The target was a DUF47 domain-containing protein from Caulobacteraceae, or possibly one domain of it. Its site was a largely helical surface, with nonpolar side chains flanked by charged ones and a loop near the start of the chain.

Target sequence: VTLYEMREFAPKMRELADIAVQCGALTVEAVALLPAMRKNHERLNELTEQIAKLESASDTLYDEGMKALYELHRHDMTGGNTLGFIIGGEVYDHLEKIIDRFEDVANRINGVLVEHL

The starting design was a 63-residue minibinder with two helices: MRRRRRRRRLREIIAALKGILVSISATMNSASSSGPSTRSRRTKKLEEMLDKAIDELMELIDD

Predicted complex (target, then binder):
């Protein structure tokens, strides 16, 4: 993928990457609260809910980003253009997977919280 | 018994976080390695956060 083509769909990739970083920060905070999870019960629920909401928002950004990527490349079937589409798609797929895994982590944290209470 | 179940669940969380680190590495391999980018800096920040969380969970297991 060339740098000038990245301008058109890079905002969505950037937004997904920002969501992943936000999920990471929420996860770090949640882990820090686990030693006192009874005391921090309500905050832990808030953090895991925020991660779930971020994952939901990422589904929309993923769909929008992939559609934009397809439209950028659909009229140029050269080998270089096709490779750019494949590489861009793999980046979107990996970003969405990262965010989905953060939701899995949040669910596991909730599991610890529920069984402790 | 409660300590054993808690340690198992905490290890599962650690494994999930390590899985995210693997996914981050795969994302970097798919993206071009040409020059620094905002994406690359976010990746390093995210990796540092995950390493910290894993370390904290490991300390909690030892308690």
């Amino acid at each position: 993928v060339t740098l000038y083509e990245m301008r058109e769909f890079a905002p969505k990739m950037r937004e997904l990457a920002d969501i992943a970083v936000q999920c990471g920060a929420l996860t770090v905070e949640a882990v820090a609260l686990l030693p006192a999870m009874r005391k921090n019960h309500e905050r832990l629920n808030e953090l895991t809910e925020q991660i779930a909401k971020l994952e939901s928002a990422s589904d929309t950004l993923y769909d929008e980003g992939m559609k934009a990527l397809y439209e950028l490349h659909r009229h140029d079937m050269t080998g270089g253009n096709t490779l750019g589409f494949i590489i861009g798609g793999e980046v979107y797929d990996h970003l969405e997977k990262i965010i989905d895994r953060f939701e899995d982590v949040a669910n596991r944290i909730n599991g610890v919280l529920v069984e402790h209470l | 018994m409660r300590r054993r179940r808690r340690r198992r669940r905490l290890r599962e969380i650690i494994a999930a976080l390590k899985g995210i680190l693997v996914s981050i590495s795969a994302t970097m391999n798919s993206a071009s390695s040409s020059g620094p980018s905002t994406r690359s800096r976010r990746t390093k920040k995210l990796e540092e956060m995950l390493d910290k969380a894993i370390d904290e969970l490991m300390e909690l297991i030892d308690d």

All structures and outcomes here were computed rather than measured, and may not reflect real binding. Each step was compared with the baseline, the best design up to then. Residues belong to the binder unless marked as the target's.

Step 1 put R9L, S30T and L57I in the binder, and predicted binding weakened. L9 still lay against target V112 and E115 but could not keep arginine's salt bridge to E115. T30 lost serine's hydrogen bond to target H94, while I57 kept the contact with target V31. The lost polar bonds probably mattered, and the baseline stood.

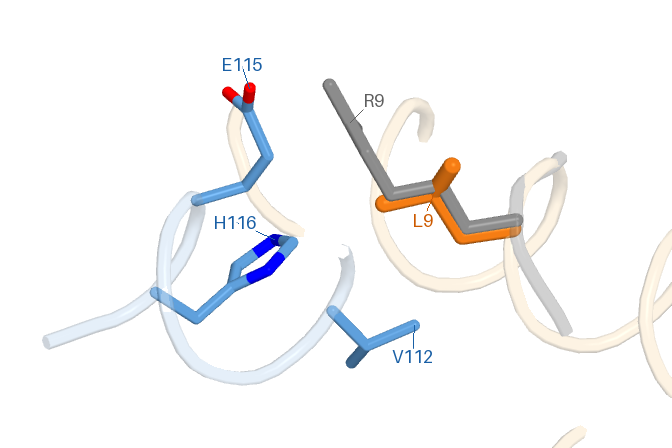
R9L beside target V112, E115 and H116, with the old side chain gray, the new one orange and the target blue. Throughout, dashed lines are the polar contacts of just the one model drawn; only those that persist from model to model count as bonds in the text.

Put simply, G19E and L57E in step 2 made the predicted binding far weaker. The variant could not be placed reliably on the target. G19 had only grazed target R101, whereas L57 had rested on target V31. A charge on that nonpolar patch was a plausible cause, though the swaps were not tested separately. Both were dropped.

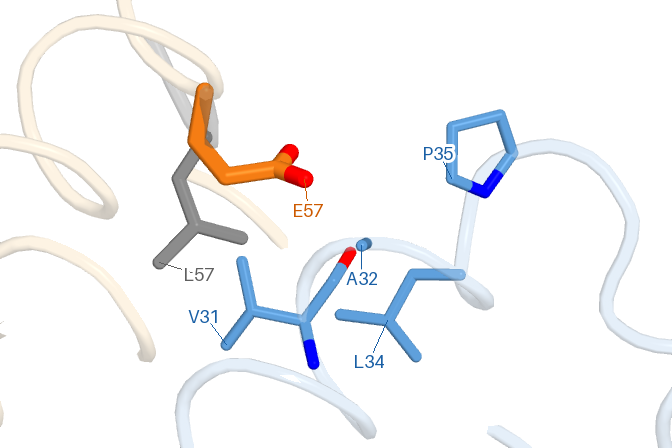
L57E near target V31, A32, L34 and P35.

Step 3 tried R6F, S23T and T38S: a better binder, by prediction. R6 had made no lasting contact, but F6 settled against target M37, V112 and H116, a good setting for an aromatic ring. T23 kept serine's contacts with target I98 and R101 and also reached target H94 and K97. S38 gained a hydrogen bond to target E8, although S30 lost its bond to target H94. All three swaps entered the baseline.

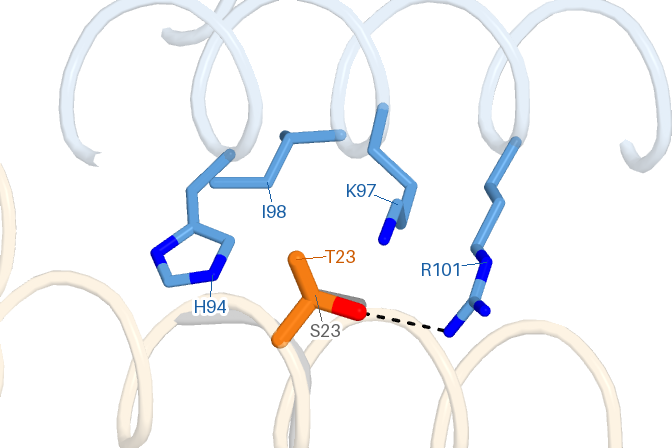
S23T among target H94, K97, I98 and R101.

In step 4, I24A, T27F and M49I weakened the modelled binding. F27 extended from target H94 to target F9, V91 and L95, but the small A24 nearly lost target I98. I49 held target G24 and V28 while giving up target V21 and A25. The losses seemingly outweighed the ring's gains, and the baseline stayed.

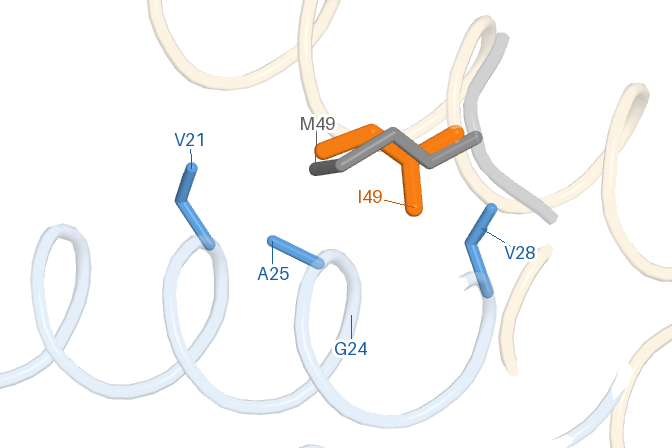
M49I opposite target V21, G24, A25 and V28.

Put simply, step 5's T43M and M49L were expected to make the binder stick more tightly. Methionine, longer and less polar than threonine, gave position 43 a contact with target F9. L49 lost target V21 but, unlike isoleucine, kept target A25 along with G24 and V28, perhaps because it branches farther from the backbone. L46 picked up target V21. The pair was carried forward.

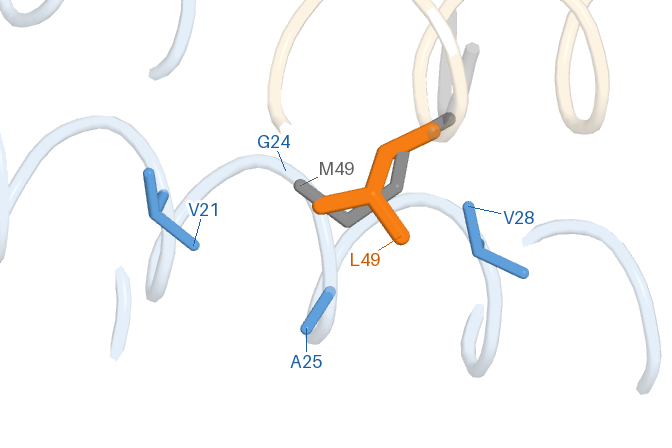
M49L opposite target V21, G24, A25 and V28.

Step 6 brought A16V, S33I and R39S: a better predicted binder. V16 packed against target R101, V105 and R108, where alanine had made only glancing contact. I33, in the binder's loop, gained target F9. S39 kept arginine's contact with that ring and added hydrogen bonds to target E8 and the backbone of target F9. A31 also formed a backbone-to-backbone bond with target M6. A firmer hold on the target's loop probably helped, and this design became the baseline.

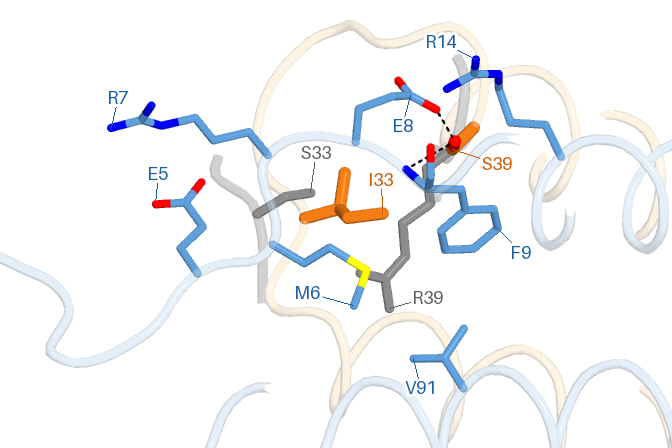
R39S and S33I with target E5 through F9, R14 and V91.

In step 7, S30R and A53I left predicted binding about as it was. Both replaced small residues that scarcely met the target. R30 reached target I87 and formed a salt bridge with target E90, and I53 packed on target T27 and V28. However, A26 lost target H94 and the binder's T27 lost target L95, possibly offsetting the gains. Neither swap was kept.

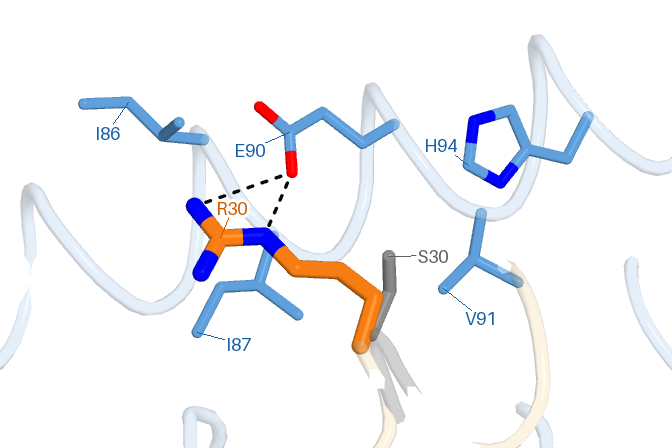
S30R near target I86, I87, E90, V91 and H94.

Put simply, R2A, T27V and P36E in step 8 left the binder predicted to stick much as before. Positions 2 and 36 had little or no contact either way. Valine, shaped like threonine but lacking its hydroxyl, kept target H94 and traded target L95 for F9. The baseline remained.

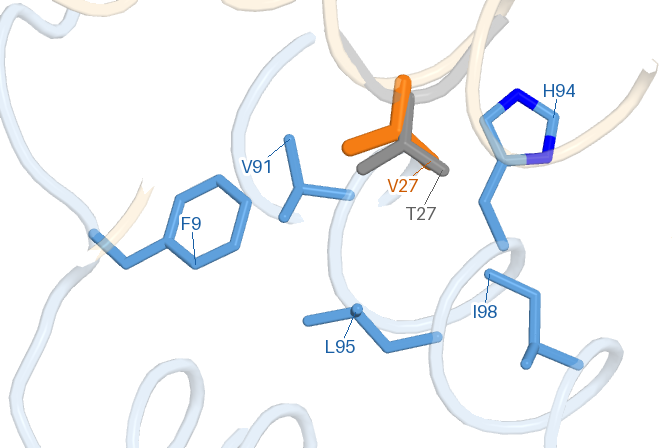
T27V among target F9, V91, H94, L95 and I98.

Step 9 tested L17R, A31E and A53G: a far worse binder in the prediction, with no dependable bound structure. L17 had lain on target V105 and A31 on target M6, so both swaps put charges at nonpolar contacts. Glycine may also have loosened the second helix, where A53 had only skimmed the target. The blame could not be divided, and all three were discarded.

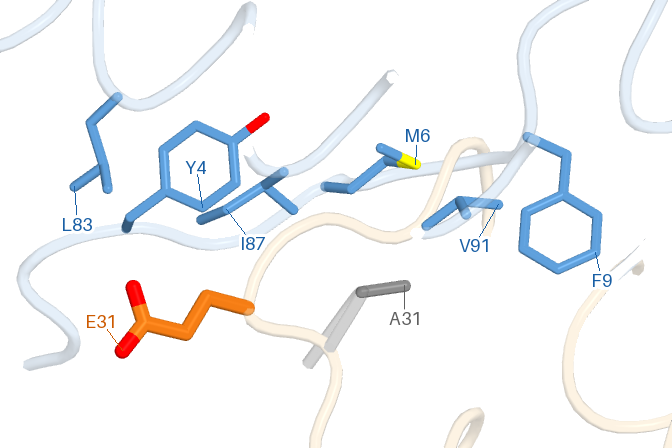
A31E laid onto the earlier design's pose, with target Y4, M6, F9, L83, I87 and V91.

In step 10, M43Y and L50R weakened the computed binding. Y43 kept methionine's contacts with target F9 and L95 and added a hydrogen bond to target H94. But R50 abandoned target F102, whose ring had suited leucine, and T23 lost target H94 and I98. The lost packing likely cost more than the new bond supplied, and the baseline held.

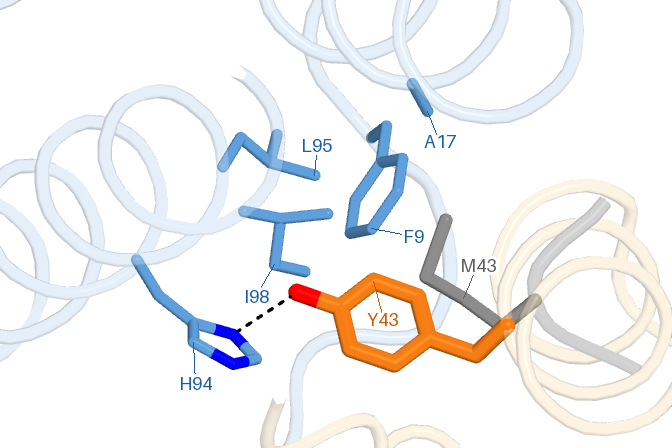
M43Y beside target F9, A17, H94, L95 and I98.

Put simply, step 11's T23D, A53I and L60Q were expected to leave the grip about the same. D23 gave up target H94, kept I98, and gained K97 and a salt bridge to R101. I53 filled out against target T27, V28 and V31. Q60 kept target P35 but exchanged packing on target L34 for a hydrogen bond to the backbone of target V31. These trades were not adopted.

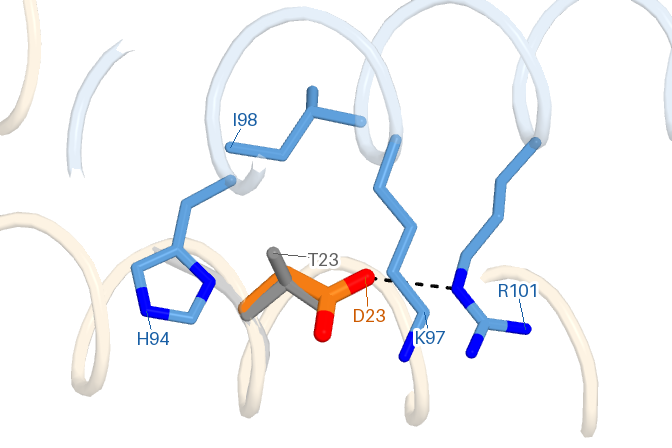
T23D among target H94, K97, I98 and R101.

Step 12 paired A53I with E56I: no real change in predicted binding. Both positions had been at the fringe of contact. I53 now met target G24, T27, V28 and V31, and I56 also met V31. The contacts did not explain why this extra packing brought no benefit, and the baseline stayed.

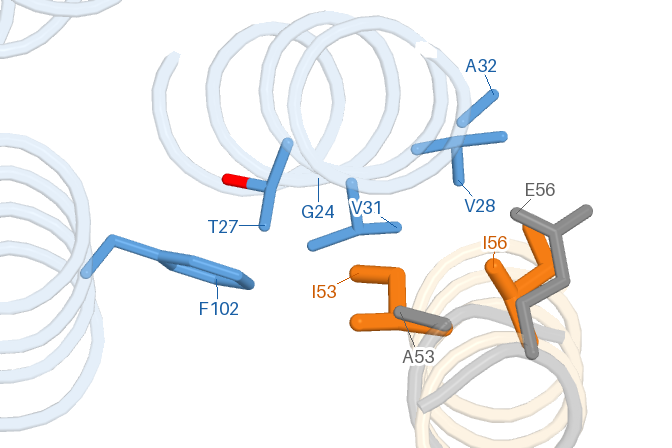
A53I and E56I with target G24, T27, V28, V31, A32 and F102.

In step 13, T27V and E56I left modelled binding essentially unchanged. V27 again traded target L95 for F9, while I56 covered target V31 and A32, which glutamate had only brushed. This patch apparently tolerated isoleucine without rewarding it. Neither swap went forward.

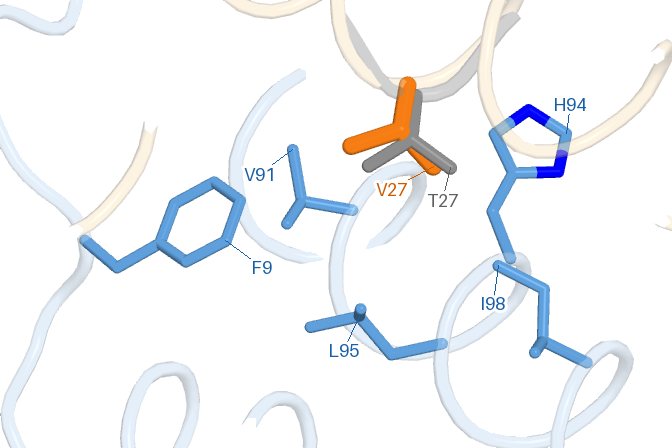
T27V near target F9, V91, H94, L95 and I98.

Put simply, R2A, T23D and L60Q in step 14 left the binder predicted to stick about as tightly. Position 2 still only grazed target H116. D23 lost target H94 but formed salt bridges with target K97 and R101, and Q60 repeated its earlier trade. Exposed salt bridges compete with water, which may explain the lack of gain. The baseline was retained.

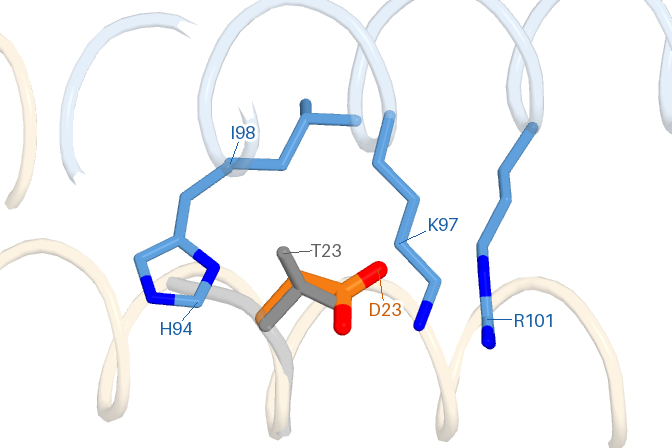
T23D beside target H94, K97, I98 and R101.

Step 15 combined R2A and A31L: little change in expected binding. Position 2 lost only a faint contact. L31 reached target F9 and V91 but surrendered alanine's packing and backbone bond with target M6, and the binder's T27 shifted from target H94 and L95 to F9. One hold seemingly replaced another, and the swaps were set aside.

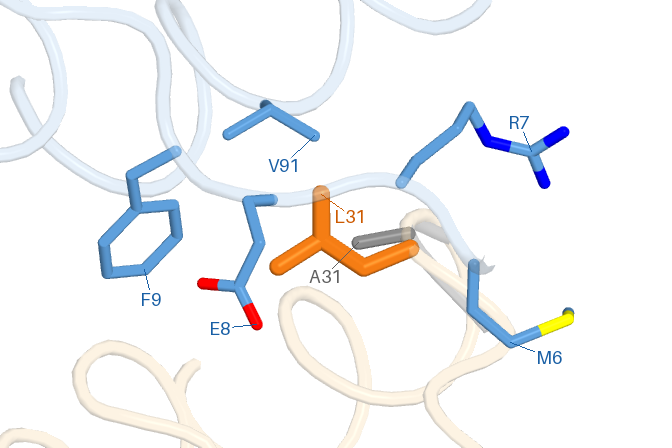
A31L with target M6, R7, E8, F9 and V91.

In step 16, S30N, R42Y and L60S left predicted binding roughly level. N30 stayed as marginal as serine. Y42 kept the packing on target R14, A17 and D18 and added F9. It removed both a salt bridge to target D18 and a close like charge with target R14, effects that may have cancelled. The small S60 largely let go of target L34 and P35. The baseline stood.

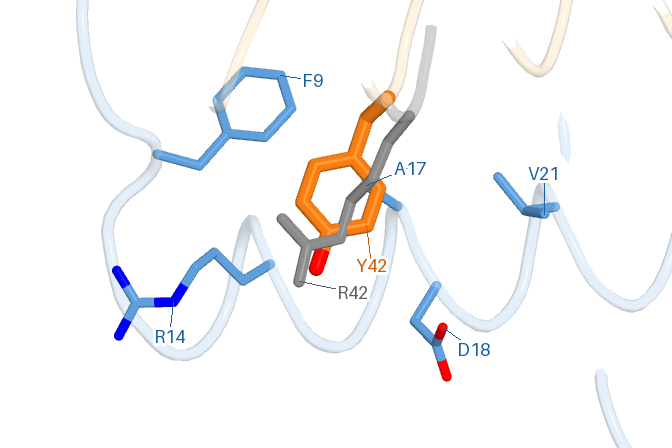
R42Y among target F9, R14, A17, D18 and V21.

Put simply, step 17's R2A and A53I were expected to leave the binder sticking as before. A2 lost arginine's slight touch on target H116, I53 again packed on target T27 and V28, and I13 moved from target I109 to V105. Extra bulk at position 53 once more showed no clear benefit, and neither swap was kept.

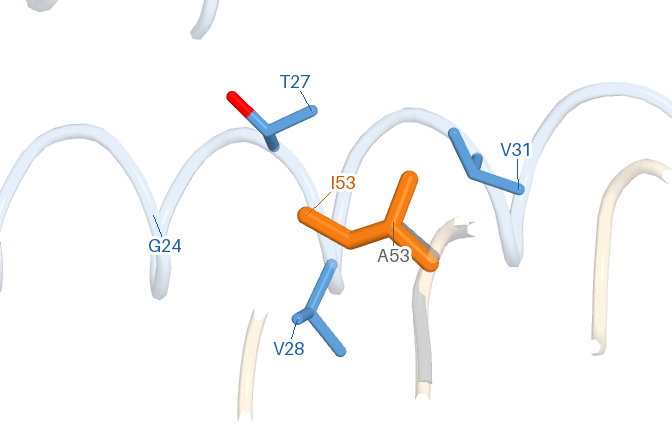
A53I opposite target G24, T27, V28 and V31.

The best design overall came from step 6 and carried R6F, A16V, S23T, S33I, T38S, R39S, T43M and M49L. It was predicted to bind far better than the start, with a confidently modelled interface.

Final sequence: MRRRRFRRRLREIIAVLKGILVTISATMNSASISGPSSSSRRMKKLEELLDKAIDELMELIDD

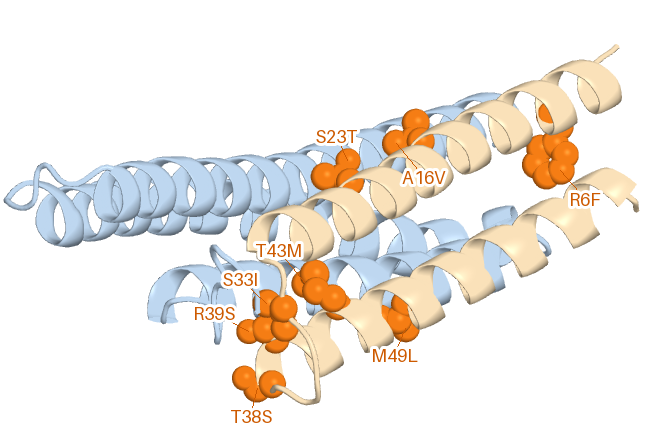
The final complex, with the target pale blue, the binder pale orange and side chains that differ from the start as orange spheres.

The predictions favored nonpolar side chains along both binder helices, although swaps always came in groups, so individual credit remained an inference. On the first helix, F6, I13, V16, L17 and I20 covered the target's surface from H116 and V112 down to I98. Small T23 and T27 met target H94, and R9 and E12 paired with the opposite charges of target E115 and R108. On the second, leucines at 46, 49, 50 and 57 covered target V21, V28, V31 and F102. The target's loop was best served by nonpolar I33 and M43 against its F9, serines at 38 and 39 bonding to its E8, and A31 against its M6.

The predictions disfavored designs that put charges at nonpolar positions 17, 31, 50 or 57, removed the salt bridge at 9, or shrank I24 while putting isoleucine at 49. Added bulk at 53 and 56, or new salt bridges at 23 and 30, brought no clear predicted gain.